# Antibody design against a colicin-like immunity protein

The target is a bacterial self-protective colicin-like immunity protein from Planctomycetia.

Target sequence (residues unprefixed): MSQRLLKFAEDFLQRKTPVEDFVDAYADAWRTERDNNEILEDDPITSEKLSTFFCLVDLYKPDEDREDYEVDEAELRLRMQRVFDGELDEPNNR

Starting antibody Fv (heavy chain H: and light chain L:, each numbered sequentially): VH: EVKLEESGGGLVQPGGSMKLSCAASGFYFRFFAMDWVRQSPEKGLEWVAEIRAYFANYAIHYAESVKGRFTVSRDDSKSSVYLQMNSLRAEDTGIYYCSGGLLDYWGQGTLVTVSA VL: QVVLTQSPGIMSASPGEKVTITCSASSSVSKIYWFQQKPGTSPKLWIYSTSKLASGVPARFRGSGSGTSYSLTISRMEAEDAATYYCQQRPSPPGTFGGGTKLEIK

In silico complex, binder last:
């Protein structure tokens, strides 16, 4: 179980880490844990959260010319908080 | 452990149609954007199409050279991505790769030959 | 649409030589990715986010650049480095590739 990545994400959500210090560092740490076979060794719920965070930080684009599916800091934090709280970033169930 | 396996390539006449498939395993497929990239001696690597994951509303993008002729789709329940190719031209000839995980993962490719 | 121009198209280097391959963008891009490809194989991610080495890539490789000018550098050429290298701009679609640089061993 990767408590290191989960704690890093939690610290970001608590605003202990600026977005510009977080997104690239999280992606790098996630790739490192993947390459060491650590991500899939976590329980399924934790592994899914950490992979979802990786995909969300990839969508971060602070500039005004972002595509509709790309996110600014406010949207990144909102979606990551919902995932952290156990609301995985799933399609609507309508 | 990660596997991407393309299939469906072959010989086709100009103006014809072909559908490529890519089966994925070893990762959380439903979270990742999937891409088609082709390669020819004349053009090298050429990005063709991307379909994003569900949380990006399955956003789709095409290279200008294929827009209106190719359709990318995905089926998350089968961990598969597809490329429907219509109105094929000689310049569409090449090896077609399925790629995922922010282009960290590549399949072995499937050859598409468009020739009279 | 961003156009990536790689230079040179083909080059040779002796073992131990420093190698620099360039990738120029028609307009500013935020990040460049590099791929290595050997004949008969699929491309491999080599350098991501401009300067970060993919898993298993030797420390003699470096990526650098910003704006419209990017490079891949090998501090000391080795025979196993002979391959074609492609740059790619990301994250914005289209994920345009450069035309490639074929690096040969002398």
């Amino acid at each position: 179980m990767s408590q290191r990545l989960l704690k890093f994400a939690e610290d970001f959500l608590q605003r202990k880490t600026p977005v510009e210090d977080f997104v690239d560092a999280y992606a790098d740490a996630w790739r490192t844990e993947r390459d060491n076979n650590e991500i899939l060794e976590d329980d399924p719920i934790t592994s899914e959260k950490l992979s979802t965070f990786f995909c969300l930080v990839d969508l971060y684009k602070p500039d005004e010319d972002r595509e509709d599916y790309e996110v600014d800091e406010a949207e990144l934090r909102l979606r990551m908080q919902r995932v952290f709280d156990g609301e995985l970033d799933e399609p609507n169930n309508r | 452990e990660v596997k991407l396996e393309e299939s469906g390539g072959g010989l086709v006449q100009p103006g014809g149609s072909m559908k490529l498939s890519c089966a994925a395993s070893g990762f959380y497929f439903r979270f990742f954007a999937m891409d088609w990239v082709r390669q020819s001696p004349e053009k090298g690597l050429e990005w063709v199409a991307e379909i994003r994951a569900y949380f990006a509303n399955y956003a789709i993008h095409y290279a200008e050279s294929v827009k209106g002729r190719f359709t990318v789709s995905r089926d998350d329940s089968k961990s598969s991505v597809y490329l429907q190719m219509n109105s094929l031209r000689a310049e569409d000839t090449g090896i077609y790769y399925c790629s995922g995980g922010l282009l960290d993962y590549w399949g072995q490719g499937t050859l598409v030959t468009v020739s009279a | 649409q961003v156009v990536l121009t790689q230079s040179p198209g083909i080059m040779s280097a002796s073992p131990g030589e420093k190698v620099t391959i360039t990738c120029s963008a028609s307009s500013s891009v935020s990040k460049i990715y590099w791929f290595q490809q050997k004949p008969g194989t699929s491309p491999k991610l080599w350098i991501y986010s401009t300067s970060k080495l993919a898993s298993g890539v030797p420390a003699r490789f470096r990526g650098s650049g910003s704006g419209t000018s990017y490079s891949l550098t090998i501090s000391r050429m080795e025979a196993e480095d002979a391959a074609t290298y492609y740059c790619q701009q990301r994250p914005s679609p289209p994920g345009t590739f450069g035309g490639g640089t074929k690096l040969e061993i002398k």

All structures and outcomes here come from a computer model, with nothing measured in an assay.

## The light chain and CDR-H2

What happens with L:lysine 31 to isoleucine and L:proline 93 to asparagine? The lysine forms a salt bridge with target Asp24, and the proline grazes Tyr69.

Prediction: The mutant is less likely to bind, by the model, so the starting design remains the template for further steps. No reliable pose emerges. Isoleucine cannot form the salt bridge, but either mutation could be responsible.

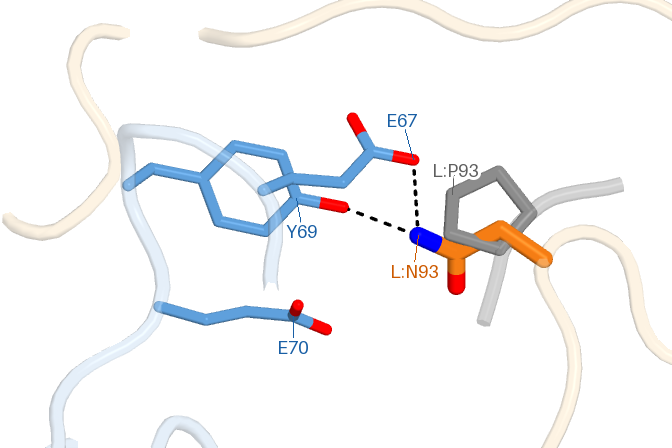
L:proline 93 to asparagine near Glu67, Tyr69 and Glu70, with the old side chain gray, the new one orange and target residues blue. Here and below, any dashes link polar atoms that lie close in one sampled model; the text follows the consensus of the predictions, so the two can differ.

How about H:tyrosine 54 to tryptophan, H:aspartate 104 to glutamate and L:serine 55 to glutamine? The tyrosine hydrogen-bonds to the Asp89 backbone and rests on Pro91, the aspartate pairs with Arg31 and Arg34, and the serine touches Asp35.

Prediction: Binding becomes less likely, and the template stays. The model cannot place this antibody confidently either. All three side chains grow, so crowding is possible, but no contacts are available to show it.

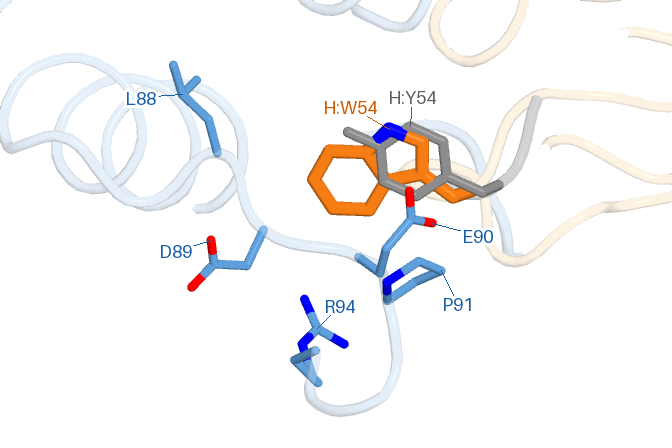
H:tyrosine 54 to tryptophan beside the target's Asp89, Glu90 and Pro91.

What about H:tyrosine 54 to histidine, by Asp89 and Pro91, with L:serine 55 to arginine, against Asp35?

Prediction: The odds of binding hardly move, leaving the template in place. Histidine only brushes the tyrosine's partners, while arginine hydrogen-bonds to the Asp35 backbone. A loss and a gain may cancel.

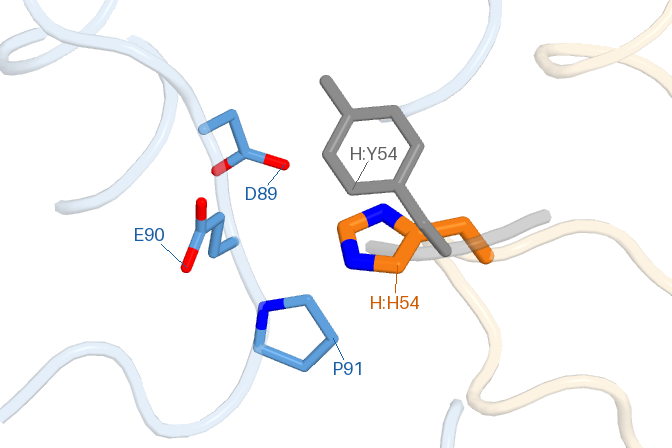
H:tyrosine 54 to histidine with Asp89, Glu90 and Pro91.

What comes of H:phenylalanine 55 to methionine and H:asparagine 57 to arginine? The phenylalanine lies against target Cys55, Leu56 and Leu59, its backbone hydrogen-bonded to Arg79. The asparagine has no stable contact.

Prediction: This pair is more likely to bind and becomes the template. Methionine keeps those contacts except Leu59, which H:Ala56 picks up, and arginine reaches Pro91 and Asn93. A flexible hydrophobic side chain and a longer reach may both help.

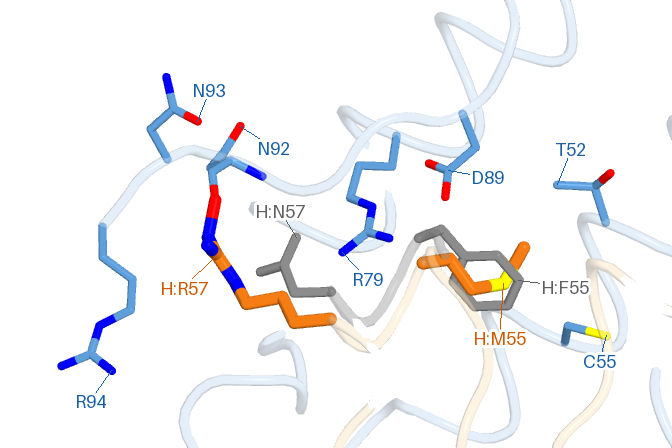
H:phenylalanine 55 to methionine and H:asparagine 57 to arginine among Cys55, Arg79, Asp89 and Asn93.

## The heavy-chain loops

Does H:tyrosine 28 to arginine matter? The tyrosine hydrogen-bonds to Ser47 and leans on both it and Glu48.

Prediction: Binding is about as likely as before, and the tyrosine stays. Arginine reproduces the same contacts, suggesting that another long hydrogen-bonding side chain can do this job.

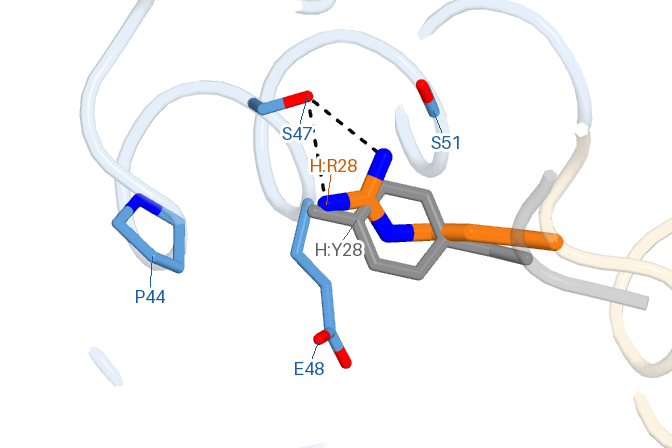
H:tyrosine 28 to arginine near Pro44, Ser47, Glu48 and Ser51.

What follows from H:tyrosine 54 to arginine and H:glycine 101 to isoleucine? The tyrosine bonds to the Asp89 backbone, while the glycine makes no lasting contact.

Prediction: The model finds binding more likely, and both mutations join the template. Arginine forms a salt bridge with Glu90, and isoleucine settles against Trp30 and Phe54, although L:Lys52 loses its bridge to Asp28. Charge pairing and covering aromatic surface are both plausible gains.

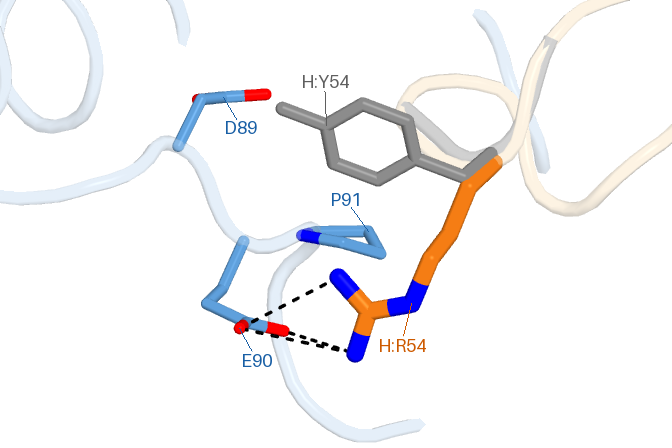
H:tyrosine 54 to arginine alongside Asp89, Glu90 and Pro91.

How does the design take H:arginine 54 to lysine, H:leucine 102 to serine and L:tyrosine 33 to threonine? The arginine pairs with Glu90, the leucine covers Phe54 and Asp58, and the tyrosine skims Arg31.

Prediction: There is no real change, so the template holds. The Glu90 bridge and the leucine's packing disappear, and threonine has no steady partner. A new bridge from H:Arg57 to Asp68 may compensate, or the lost contacts may matter little.

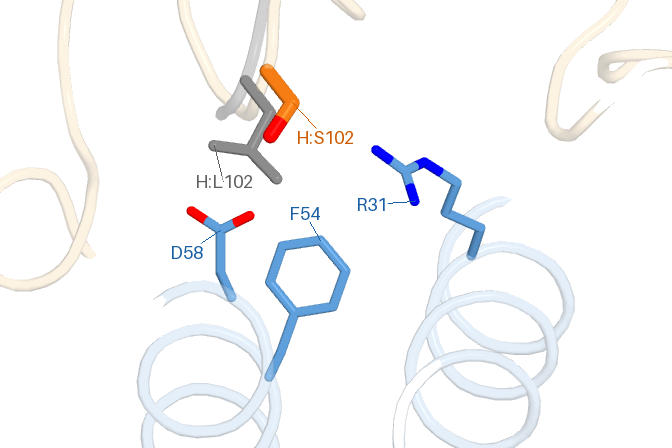
H:leucine 102 to serine with Arg31, Phe54 and Asp58.

And H:phenylalanine 31 to tyrosine, H:phenylalanine 32 to leucine and L:proline 91 to valine? H:Phe31 touches Glu48, H:Phe32 nestles against Trp30, Phe54 and Cys55, and the proline has no regular contact.

Prediction: The triple mutant is less likely to bind and is set aside. Tyrosine adds a hydrogen bond to Glu48 and valine stays out of contact, but leucine merely grazes Cys55. Losing the ring on that hydrophobic patch is the likeliest cost.

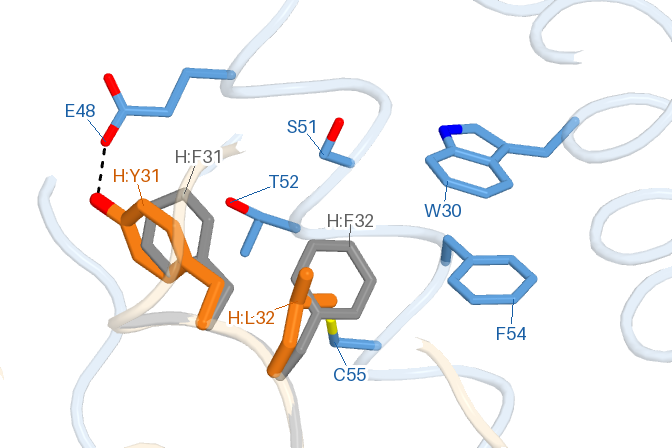
H:phenylalanine 31 to tyrosine and H:phenylalanine 32 to leucine facing Trp30, Glu48, Phe54 and Cys55.

What does H:phenylalanine 31 to leucine do alone, replacing the ring that lies on Glu48?

Prediction: Binding is far more likely, by the model, making this the new template. Leucine rests on Ser51 instead, and H:Met55 gains contact with Leu59. The smaller, branched side chain probably fits this helix surface better than a ring.

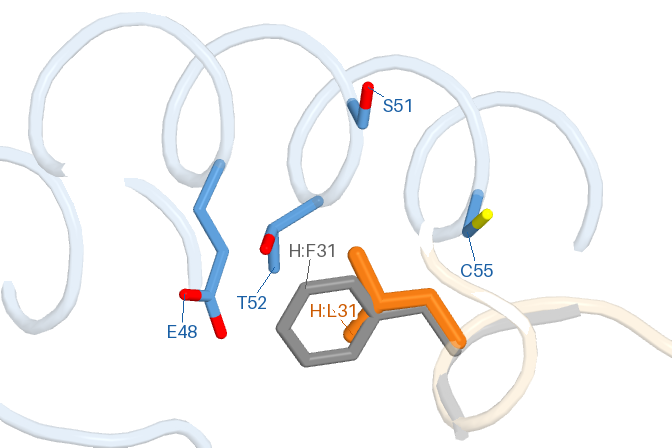
H:phenylalanine 31 to leucine near Glu48, Ser51, Thr52 and Cys55.

What if H:leucine 31 to phenylalanine, at Ser51, comes with H:isoleucine 101 to leucine, at Trp30?

Prediction: The chance of binding falls sharply, and neither mutation is kept. The ring returns to Glu48, and H:Leu101 scarcely reaches Trp30 and Arg34. Undoing the previous step could explain much of the drop, though looser packing at H:101 may add to it.

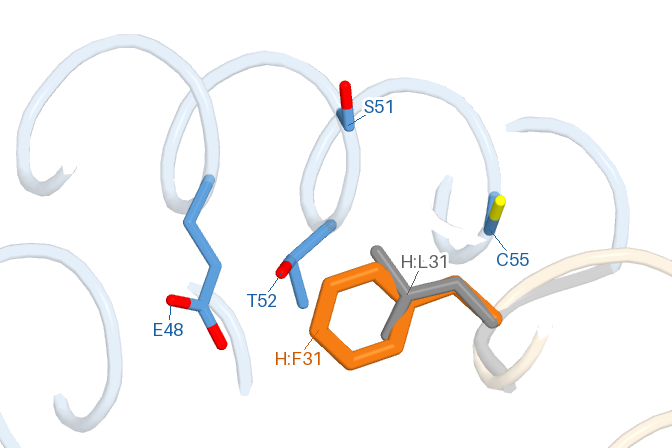
H:leucine 31 to phenylalanine with Glu48, Ser51, Thr52 and Cys55.

## Around the target's Leu40 and Asp58

What is the effect of H:glycine 26 to tyrosine and H:leucine 102 to phenylalanine? The glycine brushes Leu40, and the leucine sits on Phe54 and Asp58.

Prediction: The model sees little difference, and the template is unchanged. Tyrosine finds no stable partner, while phenylalanine keeps the leucine's contacts. H:Phe27 now touches Leu40 and H:His61 hydrogen-bonds to Glu67, without evident benefit.

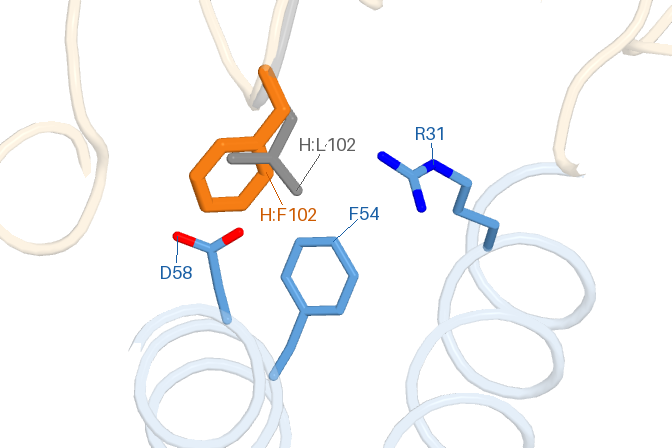
H:leucine 102 to phenylalanine beside Arg31, Phe54 and Asp58.

Where do H:glycine 26 to lysine, H:alanine 56 to proline and L:serine 55 to valine lead? The glycine is just within reach of Leu40, the alanine touches Leu59 and Tyr69, and the serine meets Asp35.

Prediction: This variant is much less likely to bind and is dropped. Lysine grazes Ile39 and Leu40, valine still meets Asp35, and proline keeps only Tyr69. Such small contact changes hardly explain the fall, though proline's rigid backbone might distort CDR-H2.

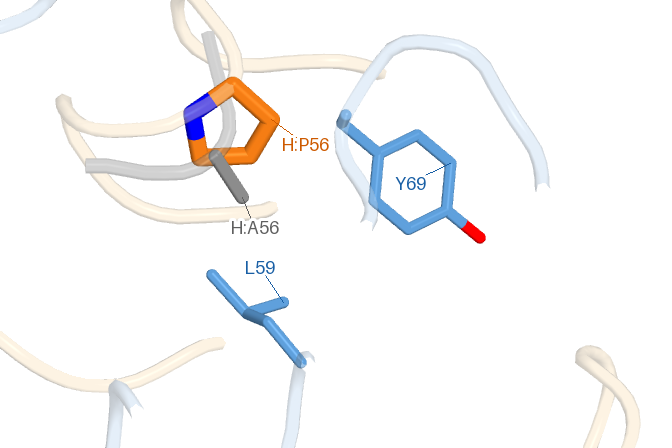
H:alanine 56 to proline with Leu59 and Tyr69.

How do H:tyrosine 28 to tryptophan, H:leucine 102 to glycine and L:lysine 52 to isoleucine fare? The tyrosine spans Leu40, Ser47, Glu48 and Ser51, the leucine contacts Phe54 and Asp58, and the lysine now only skims Asp28.

Prediction: Together they make binding more likely, and all enter the template. Tryptophan keeps the Ser47 hydrogen bond and trades Ser51 for Pro44, isoleucine presses on Asp28, and glycine gives up the leucine's packing. H:Glu1 and L:Tyr48 gain hydrogen bonds to Glu38 and Thr32. The broader ring may help, but its share cannot be separated.

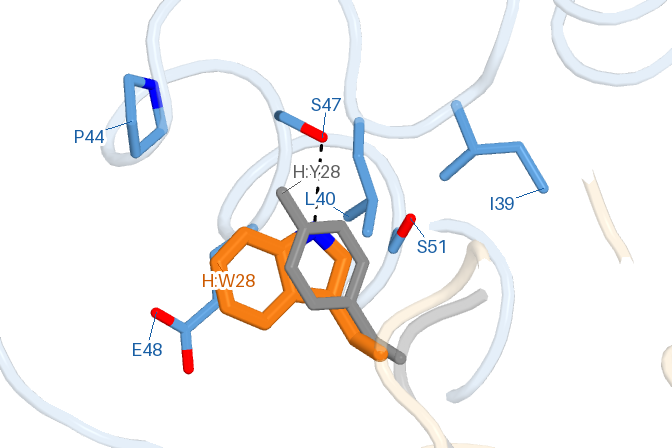
H:tyrosine 28 to tryptophan among Leu40, Pro44, Ser47 and Glu48.

## The light chain and CDR-H1

Does L:isoleucine 52 to leucine change anything at Asp28, where the isoleucine rests?

Prediction: The likelihood of binding is essentially level, so isoleucine stays. Leucine touches Asp28 too, suggesting that this spot accepts either branching pattern.

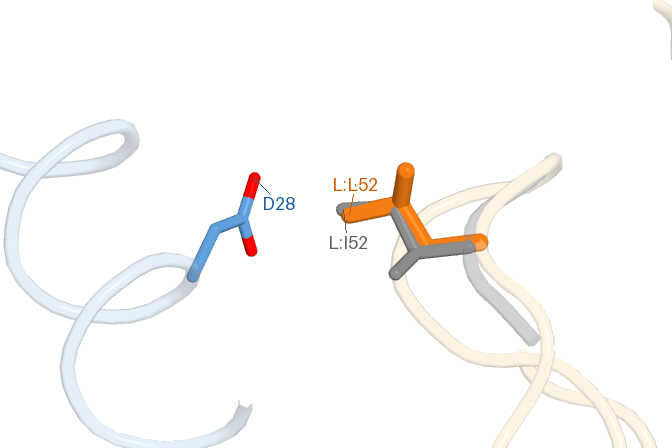
L:isoleucine 52 to leucine next to Asp28.

What about H:tryptophan 28 to asparagine with H:leucine 31 to threonine? The tryptophan covers Leu40, Pro44, Ser47 and Glu48, and the leucine lies on Ser51 and Thr52.

Prediction: Binding is less likely, and the template stands. Asparagine hardly reaches Glu48, threonine shifts to Cys55, and H:Arg30 loses its salt bridge with Glu48. These small polar residues probably leave too much of the helix uncovered.

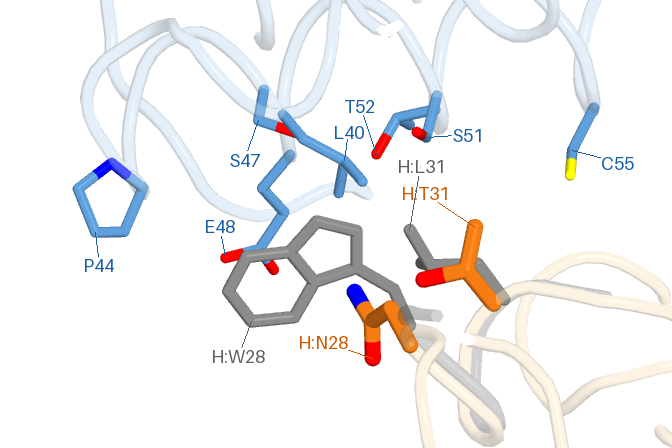
H:tryptophan 28 to asparagine and H:leucine 31 to threonine near Pro44, Ser47, Glu48, Ser51 and Cys55.

What results from H:phenylalanine 32 to asparagine and L:serine 55 to asparagine? The ring contacts Trp30, Ser51, Phe54 and Cys55, while the serine touches Asp35 and shares a backbone hydrogen bond with it.

Prediction: The model rates binding less likely, so both are discarded. L:Asn55 preserves the serine's contacts, but H:Asn32 retains only a glancing touch on Cys55. As with leucine at H:32, the missing ring is the probable cause.

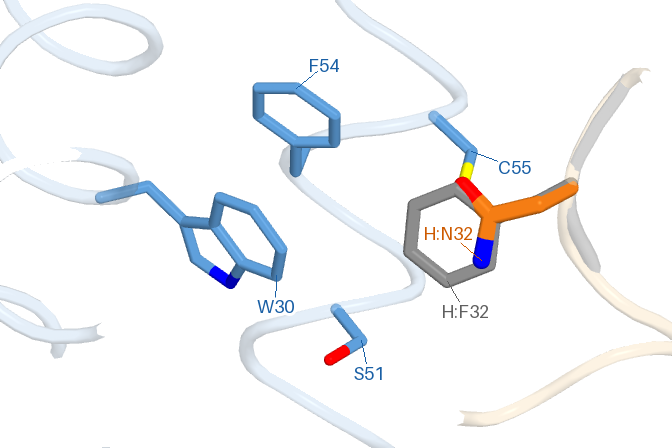
H:phenylalanine 32 to asparagine facing Trp30, Ser51, Phe54 and Cys55.

Does L:tyrosine 33 to histidine matter, where the tyrosine lightly touches Arg31?

Prediction: The design is about equally likely to bind, and the template is retained. Histidine has no steady contact, and L:Arg90 no longer sits near the like-charged Arg31. As with threonine here, little seems to depend on the tyrosine.

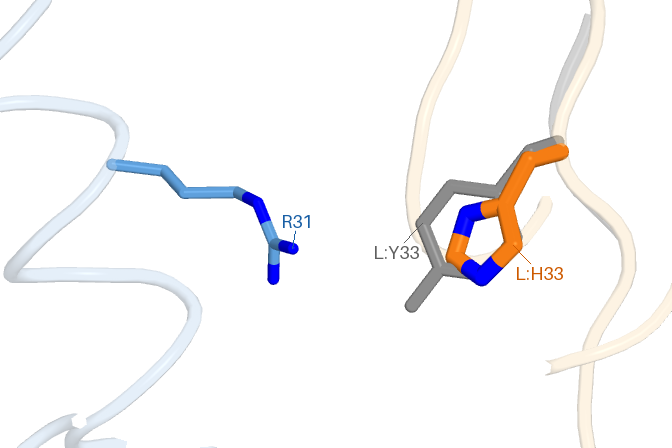
L:tyrosine 33 to histidine near Arg31.

## What the target wants

The best design is the template that introduced H:Trp28, H:Gly102 and L:Ile52. It also carries H:Leu31, H:Arg54, H:Met55, H:Arg57 and H:Ile101. By the model, it is far more likely to bind than the start, with a confidently predicted interface.

Final sequence: VH: EVKLEESGGGLVQPGGSMKLSCAASGFWFRLFAMDWVRQSPEKGLEWVAEIRARMARYAIHYAESVKGRFTVSRDDSKSSVYLQMNSLRAEDTGIYYCSGIGLDYWGQGTLVTVSA VL: QVVLTQSPGIMSASPGEKVTITCSASSSVSKIYWFQQKPGTSPKLWIYSTSILASGVPARFRGSGSGTSYSLTISRMEAEDAATYYCQQRPSPPGTFGGGTKLEIK

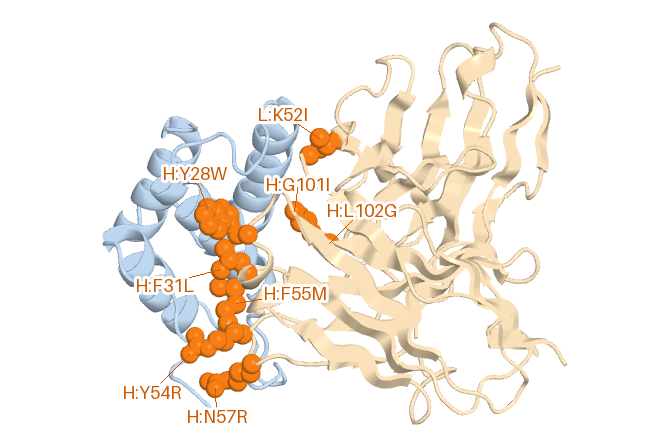
The final complex, with the target pale blue, the antibody pale orange and side chains that differ from the start as orange spheres.

The predictions favor a well-fitted hydrophobic center. Leucine at H:31, over Ser51 and Thr52, is the clearest single gain. The best design also has phenylalanine at H:32 and isoleucine at H:101 against Trp30 and Phe54, methionine at H:55 on Cys55 and Leu56, and a large hydrogen-bonding residue at H:28 over Ser47.

Around that center, the modelled interface matches charges. H:Arg30, H:Arg52, H:Arg54 and L:Lys31 meet Glu48, Asp58, Glu90 and Asp24 respectively, while H:Asp104 pairs with Arg31 and Arg34. Most of these pairs are not tested in isolation. H:102 and L:33 appear tolerant, and L:52 takes isoleucine or leucine.

The predictions argue against an aromatic ring at H:31. On weaker evidence from combined mutations, they also disfavor removing the ring at H:32, placing small polar residues at H:28 and H:31, and putting proline at H:56.